# Fitting a nanobody to a DUF5615 family PIN-like protein

A surface that mixes greasy and charged side chains asks two things of a binder: cover the nonpolar atoms closely, and leave each polar group with either a partner or access to water. This site on a DUF5615 family PIN-like protein from an Anaerolineae bacterium poses that problem across a helical stretch and a neighbouring strand. Nothing here was measured, and every structure and outcome comes from computational prediction.

Target sequence: MNREPPRLILDEHIWRGLVKIFSVEGYDVVHIVDLGGRGMSDSEVMALAEQENRVVLTFNSRDYVPLAIGWFEQAREHPGVLLSPELSRGELQRRIRVFLENTAADDMCNQIRWLSDFTTG

Starting nanobody: DVQLVESGGGLVQPGGSLRLSCAASGDLGTPLASGWYRQAPGKQRELVATILDDGSTNYADSVKGRFTISRDNAKNTVYLQMNSLRPEDTAVYYCNALYIIPGRPLLLYWGQGTLVTVSS

Backbone model:
């Protein structure tokens, strides 16, 4: 049982400053561009996230939900998908913090969640 | 539990229109995602359209501009409006719905399918 917070991989369009912000706070967050993944397909990002045991945070819900359904149908496990609309940098940071503080990595295994579920109210 | 029932399939001439319906029965509320898929003889099932609980939609390139997915939450029904139909749209069309319950595995339900035939 893994009680540690989720490890995140941020997709290409998400502000890269979040990596440093959350790393200073002790969380394991990476950006796909820093892994040499600029221009990767969504399927390739999912595969990299699986290999790295990281939850994908993405603004591209339209493409990632059908991908995750396909993985589920093939009984292929993934560390989780976290969906968000585009948000201000401050609001994105606040919601990600709530997510990281209130979620264990095991809670995200094979899950799809909206980041909007992680607000203070 | 949820049961999904497709309707609206049938025989139509090229250039015609059909509206498919997918009615959900059950007590799980609004799904995270609903979708339409199709499977032509001898081919793998392919995604046609998806609608998420926030209303966002996605379409296969082969149907963009011709098909529209929509949802009526009051009726727990998802629709696929298919216009400008072509013979290559001939397939069995399936709907699905994906539900999330925190702390439980994903719940994915499929309908039984409805046949669409586009032929002269």
């Amino acid at each position: 049982m893994n009680r540690e917070p989720p490890r995140l991989i941020l997709d290409e369009h998400i502000w890269r400053g979040l990596v440093k912000i959350f790393s200073v706070e002790g969380y394991d967050v990476v950006h796909i561009v820093d892994l040499g993944g600029r221009g990767m397909s969504d399927s390739e990002v999912m595969a990299l996230a699986e290999q790295e045991n990281r939850v994908v945070l993405t603004f591209n819900s339209r493409d990632y939900v059908p991908l995750a359904i396909g993985w589920f149908e093939q009984a292929r496990e993934h560390p989780g998908v976290l969906l968000s609309p585009e948000l201000s940098r401050g609001e994105l940071q606040r919601r990600i913090r709530v997510f990281l503080e209130n979620t264990a990595a095991d809670d995200m295994c094979n899950q799809i969640r909206w980041l909007s579920d992680f607000t203070t109210g | 539990d949820v049961q999904l029932v497709e309707s609206g399939g049938g025989l139509v001439q090229p250039g015609g229109s059909l509206r498919l319906s997918c009615a959900a029965s059950g007590d799980l509320g609004t799904p995270l995602a609903s979708g339409w898929y199709r499977q032509a003889p001898g081919k793998q099932r392919e995604l046609v359209a998806t609608i998420l609980d926030d209303g966002s939609t996605n379409y296969a390139d082969s149907v963009k501009g011709r098909f529209t997915i929509s949802r009526d939450n009051a009726k727990n029904t998802v629709y696929l409006q298919m216009n400008s139909l072509r013979p290559e749209d001939t397939a069995v069309y399936y709907c699905n719905a994906l539900y999330i319950i925190p702390g439980r595995p994903l719940l994915l339900y499929w309908g039984q399918g409805t046949l669409v035939t586009v032929s002269s």

Residues are numbered sequentially along each chain, not by an antibody scheme. At the start, the nanobody's CDR2 loop meets target residues S61 to P66 and reaches W114 on the strand. CDR3 spans the target's I69, F72, E73, Q111 and I112, while CDR1 and the framework add further contacts. Each variant is built from the best design so far, called the parent, and compared with it.

1. With P105->I and L106->Q in CDR3, the nanobody is expected to be a weaker binder. In the parent, P105 only grazes target Q111, while L106 lies against target F72 and I112, linking helix and strand. The variant has no reliable placement on the target. A polar amide may be a poor match for those two nonpolar side chains, but removing proline could also loosen the loop, and the two effects cannot be separated.

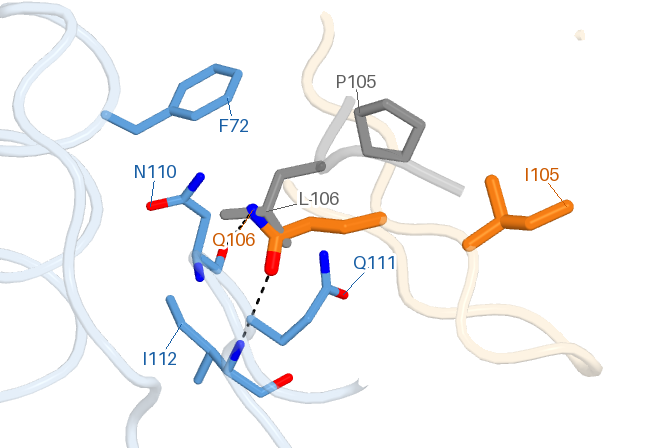
Binder mutations L106->Q and P105->I, with old side chains in gray, new ones in orange, and target F72, N110, Q111 and I112 in blue. In every panel, a dashed line is a polar contact in that particular model; the text follows the consensus of the predictions, so the two can differ.

2. L52->W in CDR2 makes the modelled interface deteriorate sharply. The parent's leucine rests on target S61 and V65, and with tryptophan there the prediction no longer settles on a binding mode. Both residues are hydrophobic, so the likely difficulty is fitting a broad, rigid ring system against the helix.

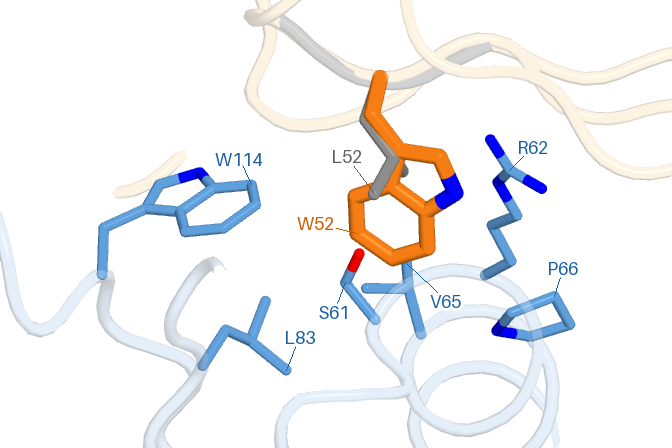
Binder mutation L52->W, overlaid on the parent's pose, with target S61, R62, V65, P66, L83 and W114.

3. T30->R in CDR1 and I101->R in CDR3 together give what is expected to be a stronger binder. Neither original residue makes a lasting contact with the target. Afterwards R30 still makes none, and R101 just brushes target Q111. The contacts do not explain the gain, nor can it be assigned to either arginine. Both mutations are carried forward in the new parent.

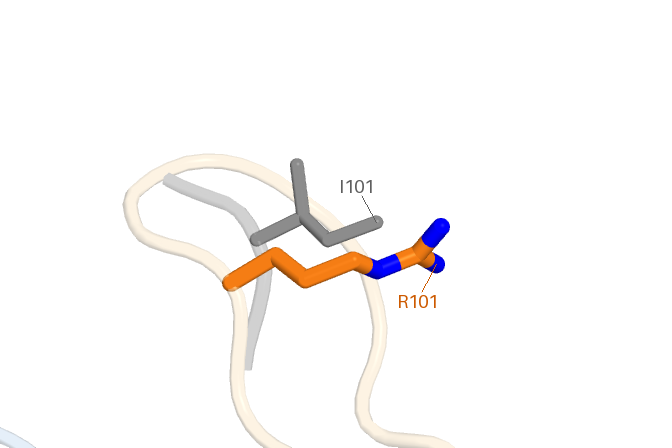
Binder mutation I101->R, with no target residue near enough to be drawn.

4. After I100->L in CDR3, the modelled interface deteriorates badly. I100 sits against I112 on the target strand, whereas the leucine variant cannot be placed with confidence. These side chains are isomers, but isoleucine branches next to the backbone and leucine one carbon further out. That difference may alter the fit against the strand or the conformation of the loop.

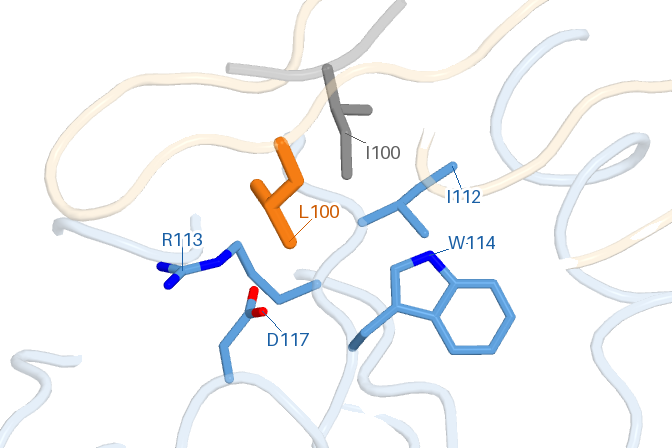
Binder mutation I100->L beside target I112, R113, W114 and D117.

5. Combining L52->F with I100->L is expected to make a much weaker binder. The parent uses L52 to cover target S61 and V65, and I100 to cover target I112; the variant yields no dependable complex. Since I100->L is already very costly alone, this result says little about phenylalanine itself, except that it does not rescue the design.

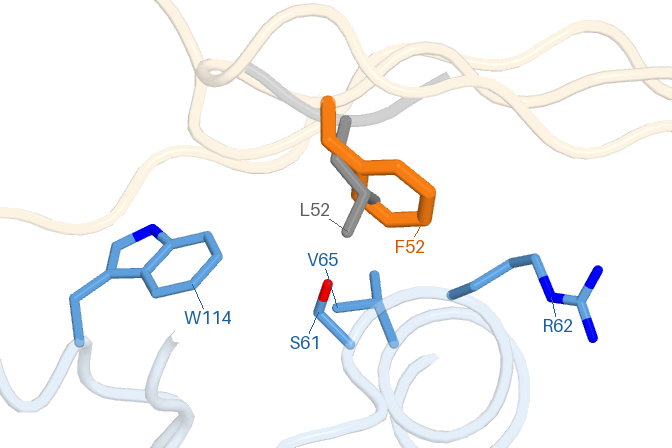
Binder mutation L52->F with target S61, R62, V65 and W114.

6. The CDR1 mutation L32->I causes a large deterioration in the modelled interface. In the current parent, L32 leans on target V65. With isoleucine, the nanobody's position becomes too uncertain to read new contacts. Moving the branch toward the backbone may crowd nearby atoms or take bulk away from the tip that meets the target. Once again, equal size and similar hydrophobicity do not make two residues interchangeable.

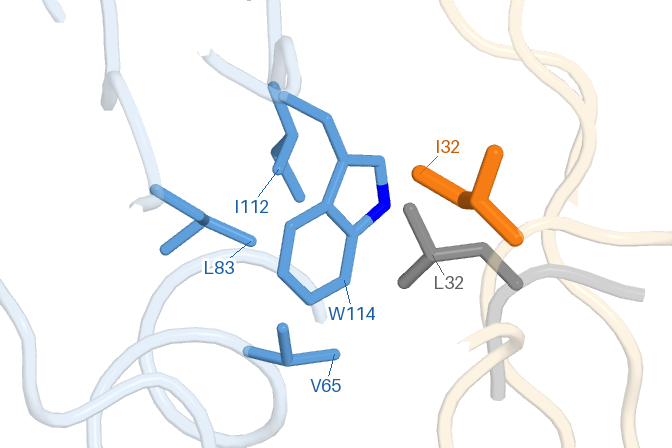
Binder mutation L32->I among target V65, L83, I112 and W114.

7. With D53->E in CDR2, the modelled interface improves. The parent's aspartate touches target W114 but lacks the hydrogen bond it made in the starting design. Glutamate both touches W114 and hydrogen bonds to it. Its extra methylene plausibly lets the carboxylate reach a donor, such as the indole NH, more comfortably without changing the charge. E53 becomes part of the parent.

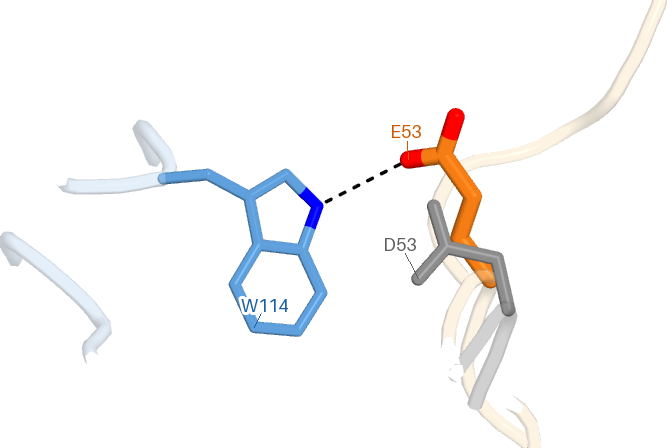
Binder mutation D53->E next to target W114.

8. The variant carrying T50->I in CDR2 is expected to be a stronger binder. Both the old and new side chains lie against target P66. Isoleucine keeps threonine's branching near the backbone but replaces its hydroxyl with an ethyl group, which probably makes a better cover for proline's nonpolar ring. The mutation is kept.

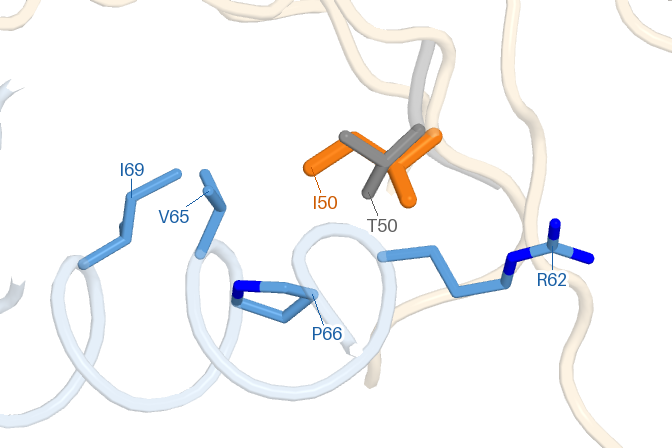
Binder mutation T50->I with target R62, V65, P66 and I69.

9. N58->G in CDR2 comes with L98->R in CDR3, and the modelled interface deteriorates severely. In the parent, N58 lies along target R62 and hydrogen bonds to both the R62 backbone and target D63, while L98 contacts target I69. No credible arrangement emerges for the variant. Glycine removes the amide, and arginine brings a long, charged side chain to a hydrophobic contact, so either could be responsible.

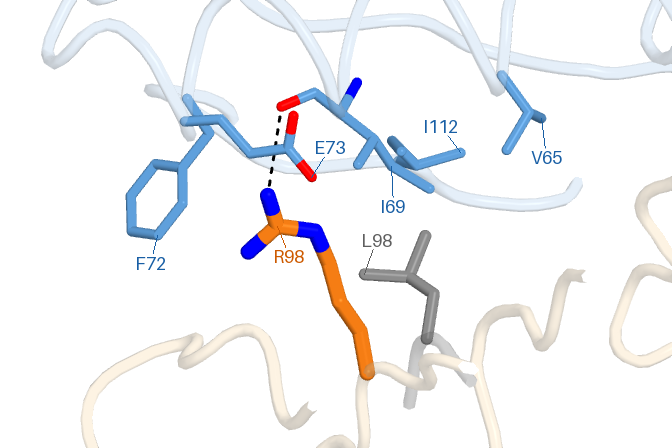
Binder mutation L98->R with target V65, I69, F72, E73 and I112.

10. Changing the same positions by N58->E and L98->V is expected to give a far weaker binder. V98 still reaches target I69, and binder L32 gains a contact with target W114. E58, however, loses asparagine's hydrogen bonds and puts a negative charge close to target D63. A carboxylate cannot donate hydrogen bonds as an amide does, so lost bonding plus repulsion is a reasonable explanation, though the smaller valine may contribute.

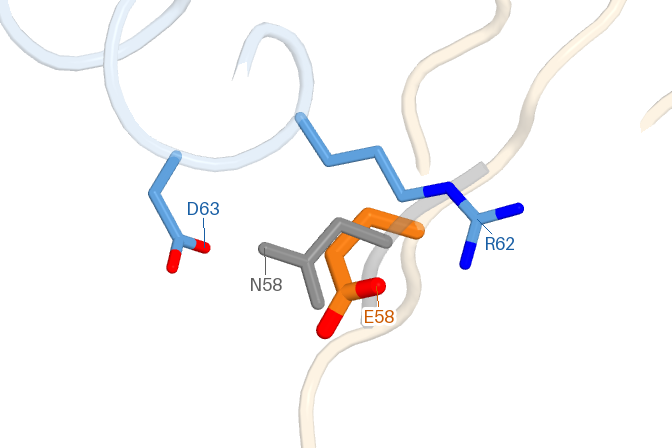
Binder mutation N58->E beside target R62 and D63.

11. The modelled interface deteriorates when R104->P is introduced into CDR3. The backbone hydrogen bond from this position to target Q111 survives, but nearby binder P102 loses its contact with target R113. Proline restricts the backbone and may reshape the loop enough to move that neighbour. A mutation can preserve its own contact and still disturb another.

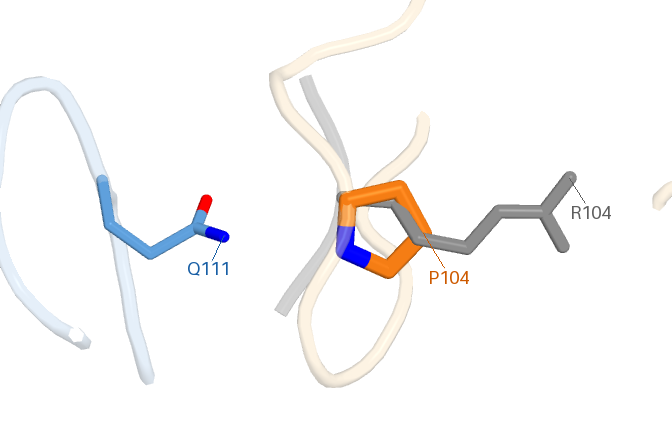
Binder mutation R104->P with target Q111.

12. Pairing I50->V in CDR2 with L106->D in CDR3 yields a variant expected to bind more weakly. V50 stays against target P66. D106 gives up leucine's nonpolar contacts with target F72 and I112. Instead it touches target Q111, makes a backbone hydrogen bond to it, bonds to the backbone of I112 and forms a salt bridge with R113. The rest of the loop shifts too: binder I100 moves from target I112 to R113, binder R104 switches its backbone bond from Q111 to R113, and binder R101 gains a backbone bond to R113 as P102 loses touch with it. The new polar contacts may not repay the lost hydrophobic burial and the cost of stripping water from aspartate, although valine could share the blame.

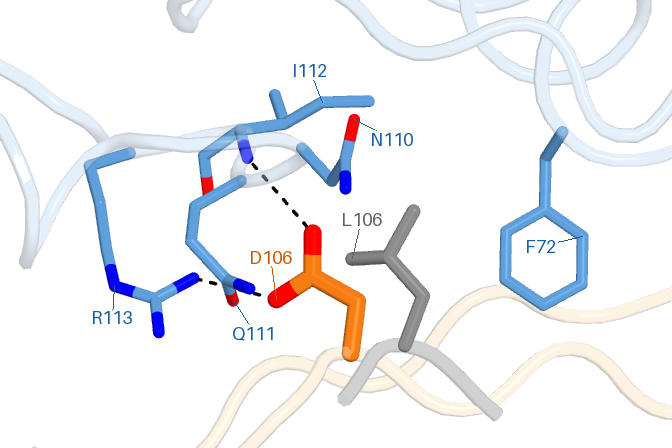
Binder mutation L106->D with target F72, N110, Q111, I112 and R113.

13. With L32->G in CDR1 and L108->F in CDR3, the modelled interface deteriorates greatly. The parent's L32 now bridges target V65 and I112, and L108 nestles against target I69, F72 and E73. The prediction leaves the variant's position unresolved. One mutation may open a gap while the other crowds the helix, but this pair alone cannot show which matters.

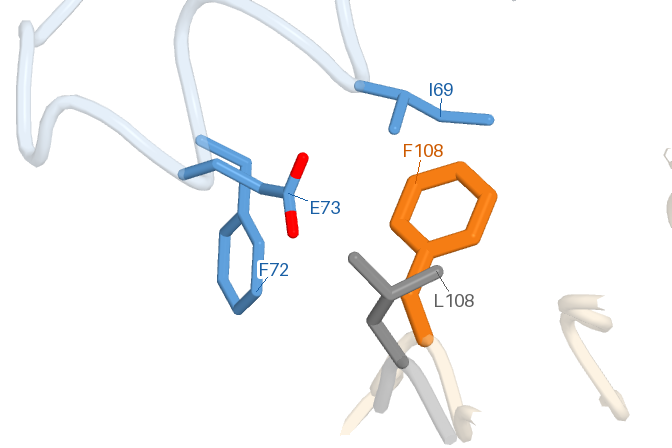
Binder mutation L108->F, overlaid on the parent's pose, with target I69, F72 and E73.

14. N58->Y in CDR2 plus N96->V in CDR3 is expected to produce a much weaker binder. Tyrosine still lies against target R62, but the hydrogen bonds to that residue's backbone and to target D63 are gone. N96 only skims target I69, and V96 has no consistent contact. Elsewhere, binder I50 comes away from target P66, and binder P102 from target R113. The bulky ring may be displacing the nanobody as well as removing polar bonds, though its effect is not isolated from that of valine.

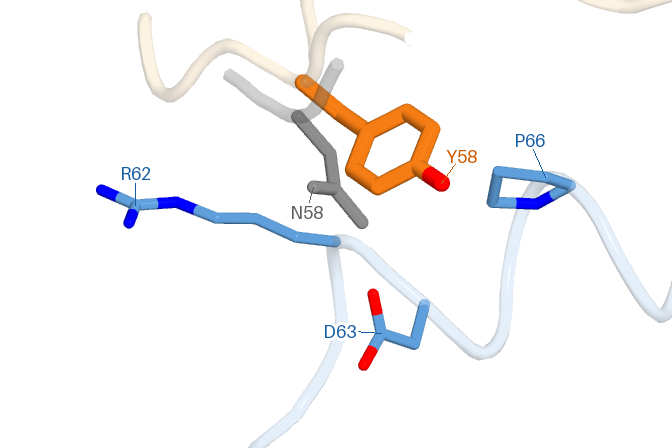
Binder mutation N58->Y near target R62, D63 and P66.

15. Made alone, L32->G causes the modelled interface to deteriorate steeply. Leucine's contacts with target V65 and I112 give way to a faint touch on target W114. Binder E53 loses its hydrogen bond to W114, and binder D54 loses its contact there, while binder I50 picks up target V65. This suggests that L32 both fills space between helix and strand and helps hold CDR2 against the tryptophan. Its removal could also account for variant 13, leaving the effect of L108->F unknown.

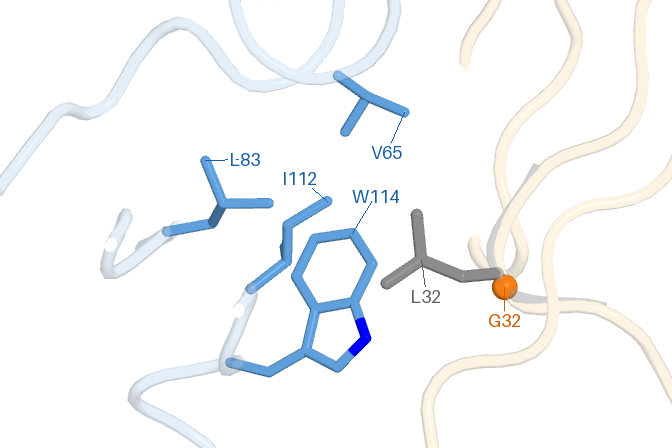
Binder mutation L32->G among target V65, L83, I112 and W114.

16. The L52->Y variant, altered in CDR2, is expected to be a far weaker binder. The parent's leucine fits against target S61, R62 and V65, and with tyrosine no trustworthy complex is predicted. Tryptophan behaves the same way, as does phenylalanine in its paired variant. The simplest inference is that this spot accommodates a branched aliphatic side chain more easily than an aromatic ring.

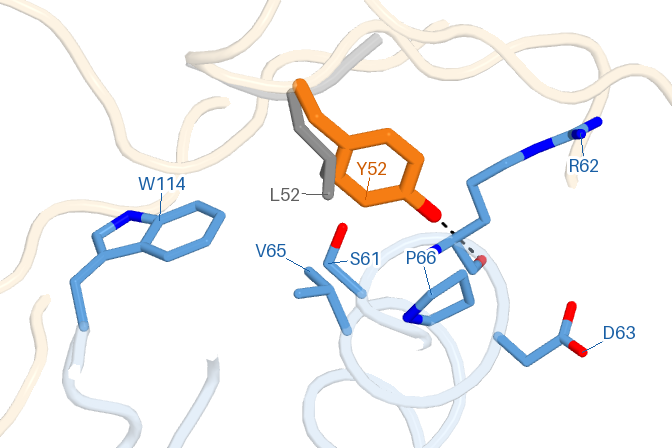
Binder mutation L52->Y with target S61, R62, D63, V65, P66 and W114.

The best design overall is variant 8, which carries T30->R, T50->I, D53->E and I101->R. Its interface is predicted with confidence, and it is expected to be a much stronger binder than the starting nanobody.

Final sequence: DVQLVESGGGLVQPGGSLRLSCAASGDLGRPLASGWYRQAPGKQRELVAIILEDGSTNYADSVKGRFTISRDNAKNTVYLQMNSLRPEDTAVYYCNALYIRPGRPLLLYWGQGTLVTVSS

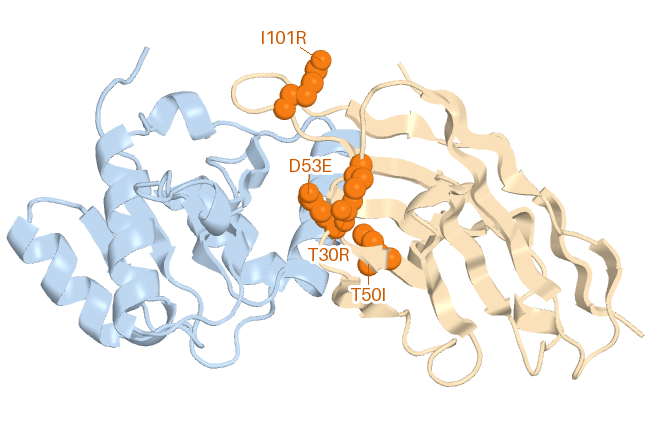
The whole final complex, with the target in pale blue, the binder in pale orange and the side chains that differ from the start as orange spheres.

For this target, the predictions favor closely fitted aliphatic side chains across helix and strand. Binder L32 bridges target V65 and I112, binder L52 covers S61, R62 and V65, and binder I100 meets I112. Shape appears to matter at all three, since even an isomer is costly at 32 or 100. Against target P66, isoleucine is preferred to threonine at binder position 50. Binder L98, L106 and L108 cover the patch around target I69 and F72, though the evidence for those leucines comes only from paired mutations.

Around these contacts, the predictions favor polar groups with suitable reach and partners: glutamate at binder position 53 for target W114 and, again judging from paired mutations, asparagine at 58 for the target's R62 backbone and D63. The binder's arginines at 30 and 101 are favored as a pair despite having almost no target contact. In the framework, R45 and W110 bond to target E73 and L47 rests on P66, but no variant tests them.

The changes to avoid in the binder, by these predictions, are aromatic rings at 52, glycine or isoleucine at 32, leucine at 100 and proline at 104. With less certainty, they also argue against a negative charge beside target D63, and against polar or charged replacements for binder L98 and L106, even when the replacement brings new hydrogen bonds.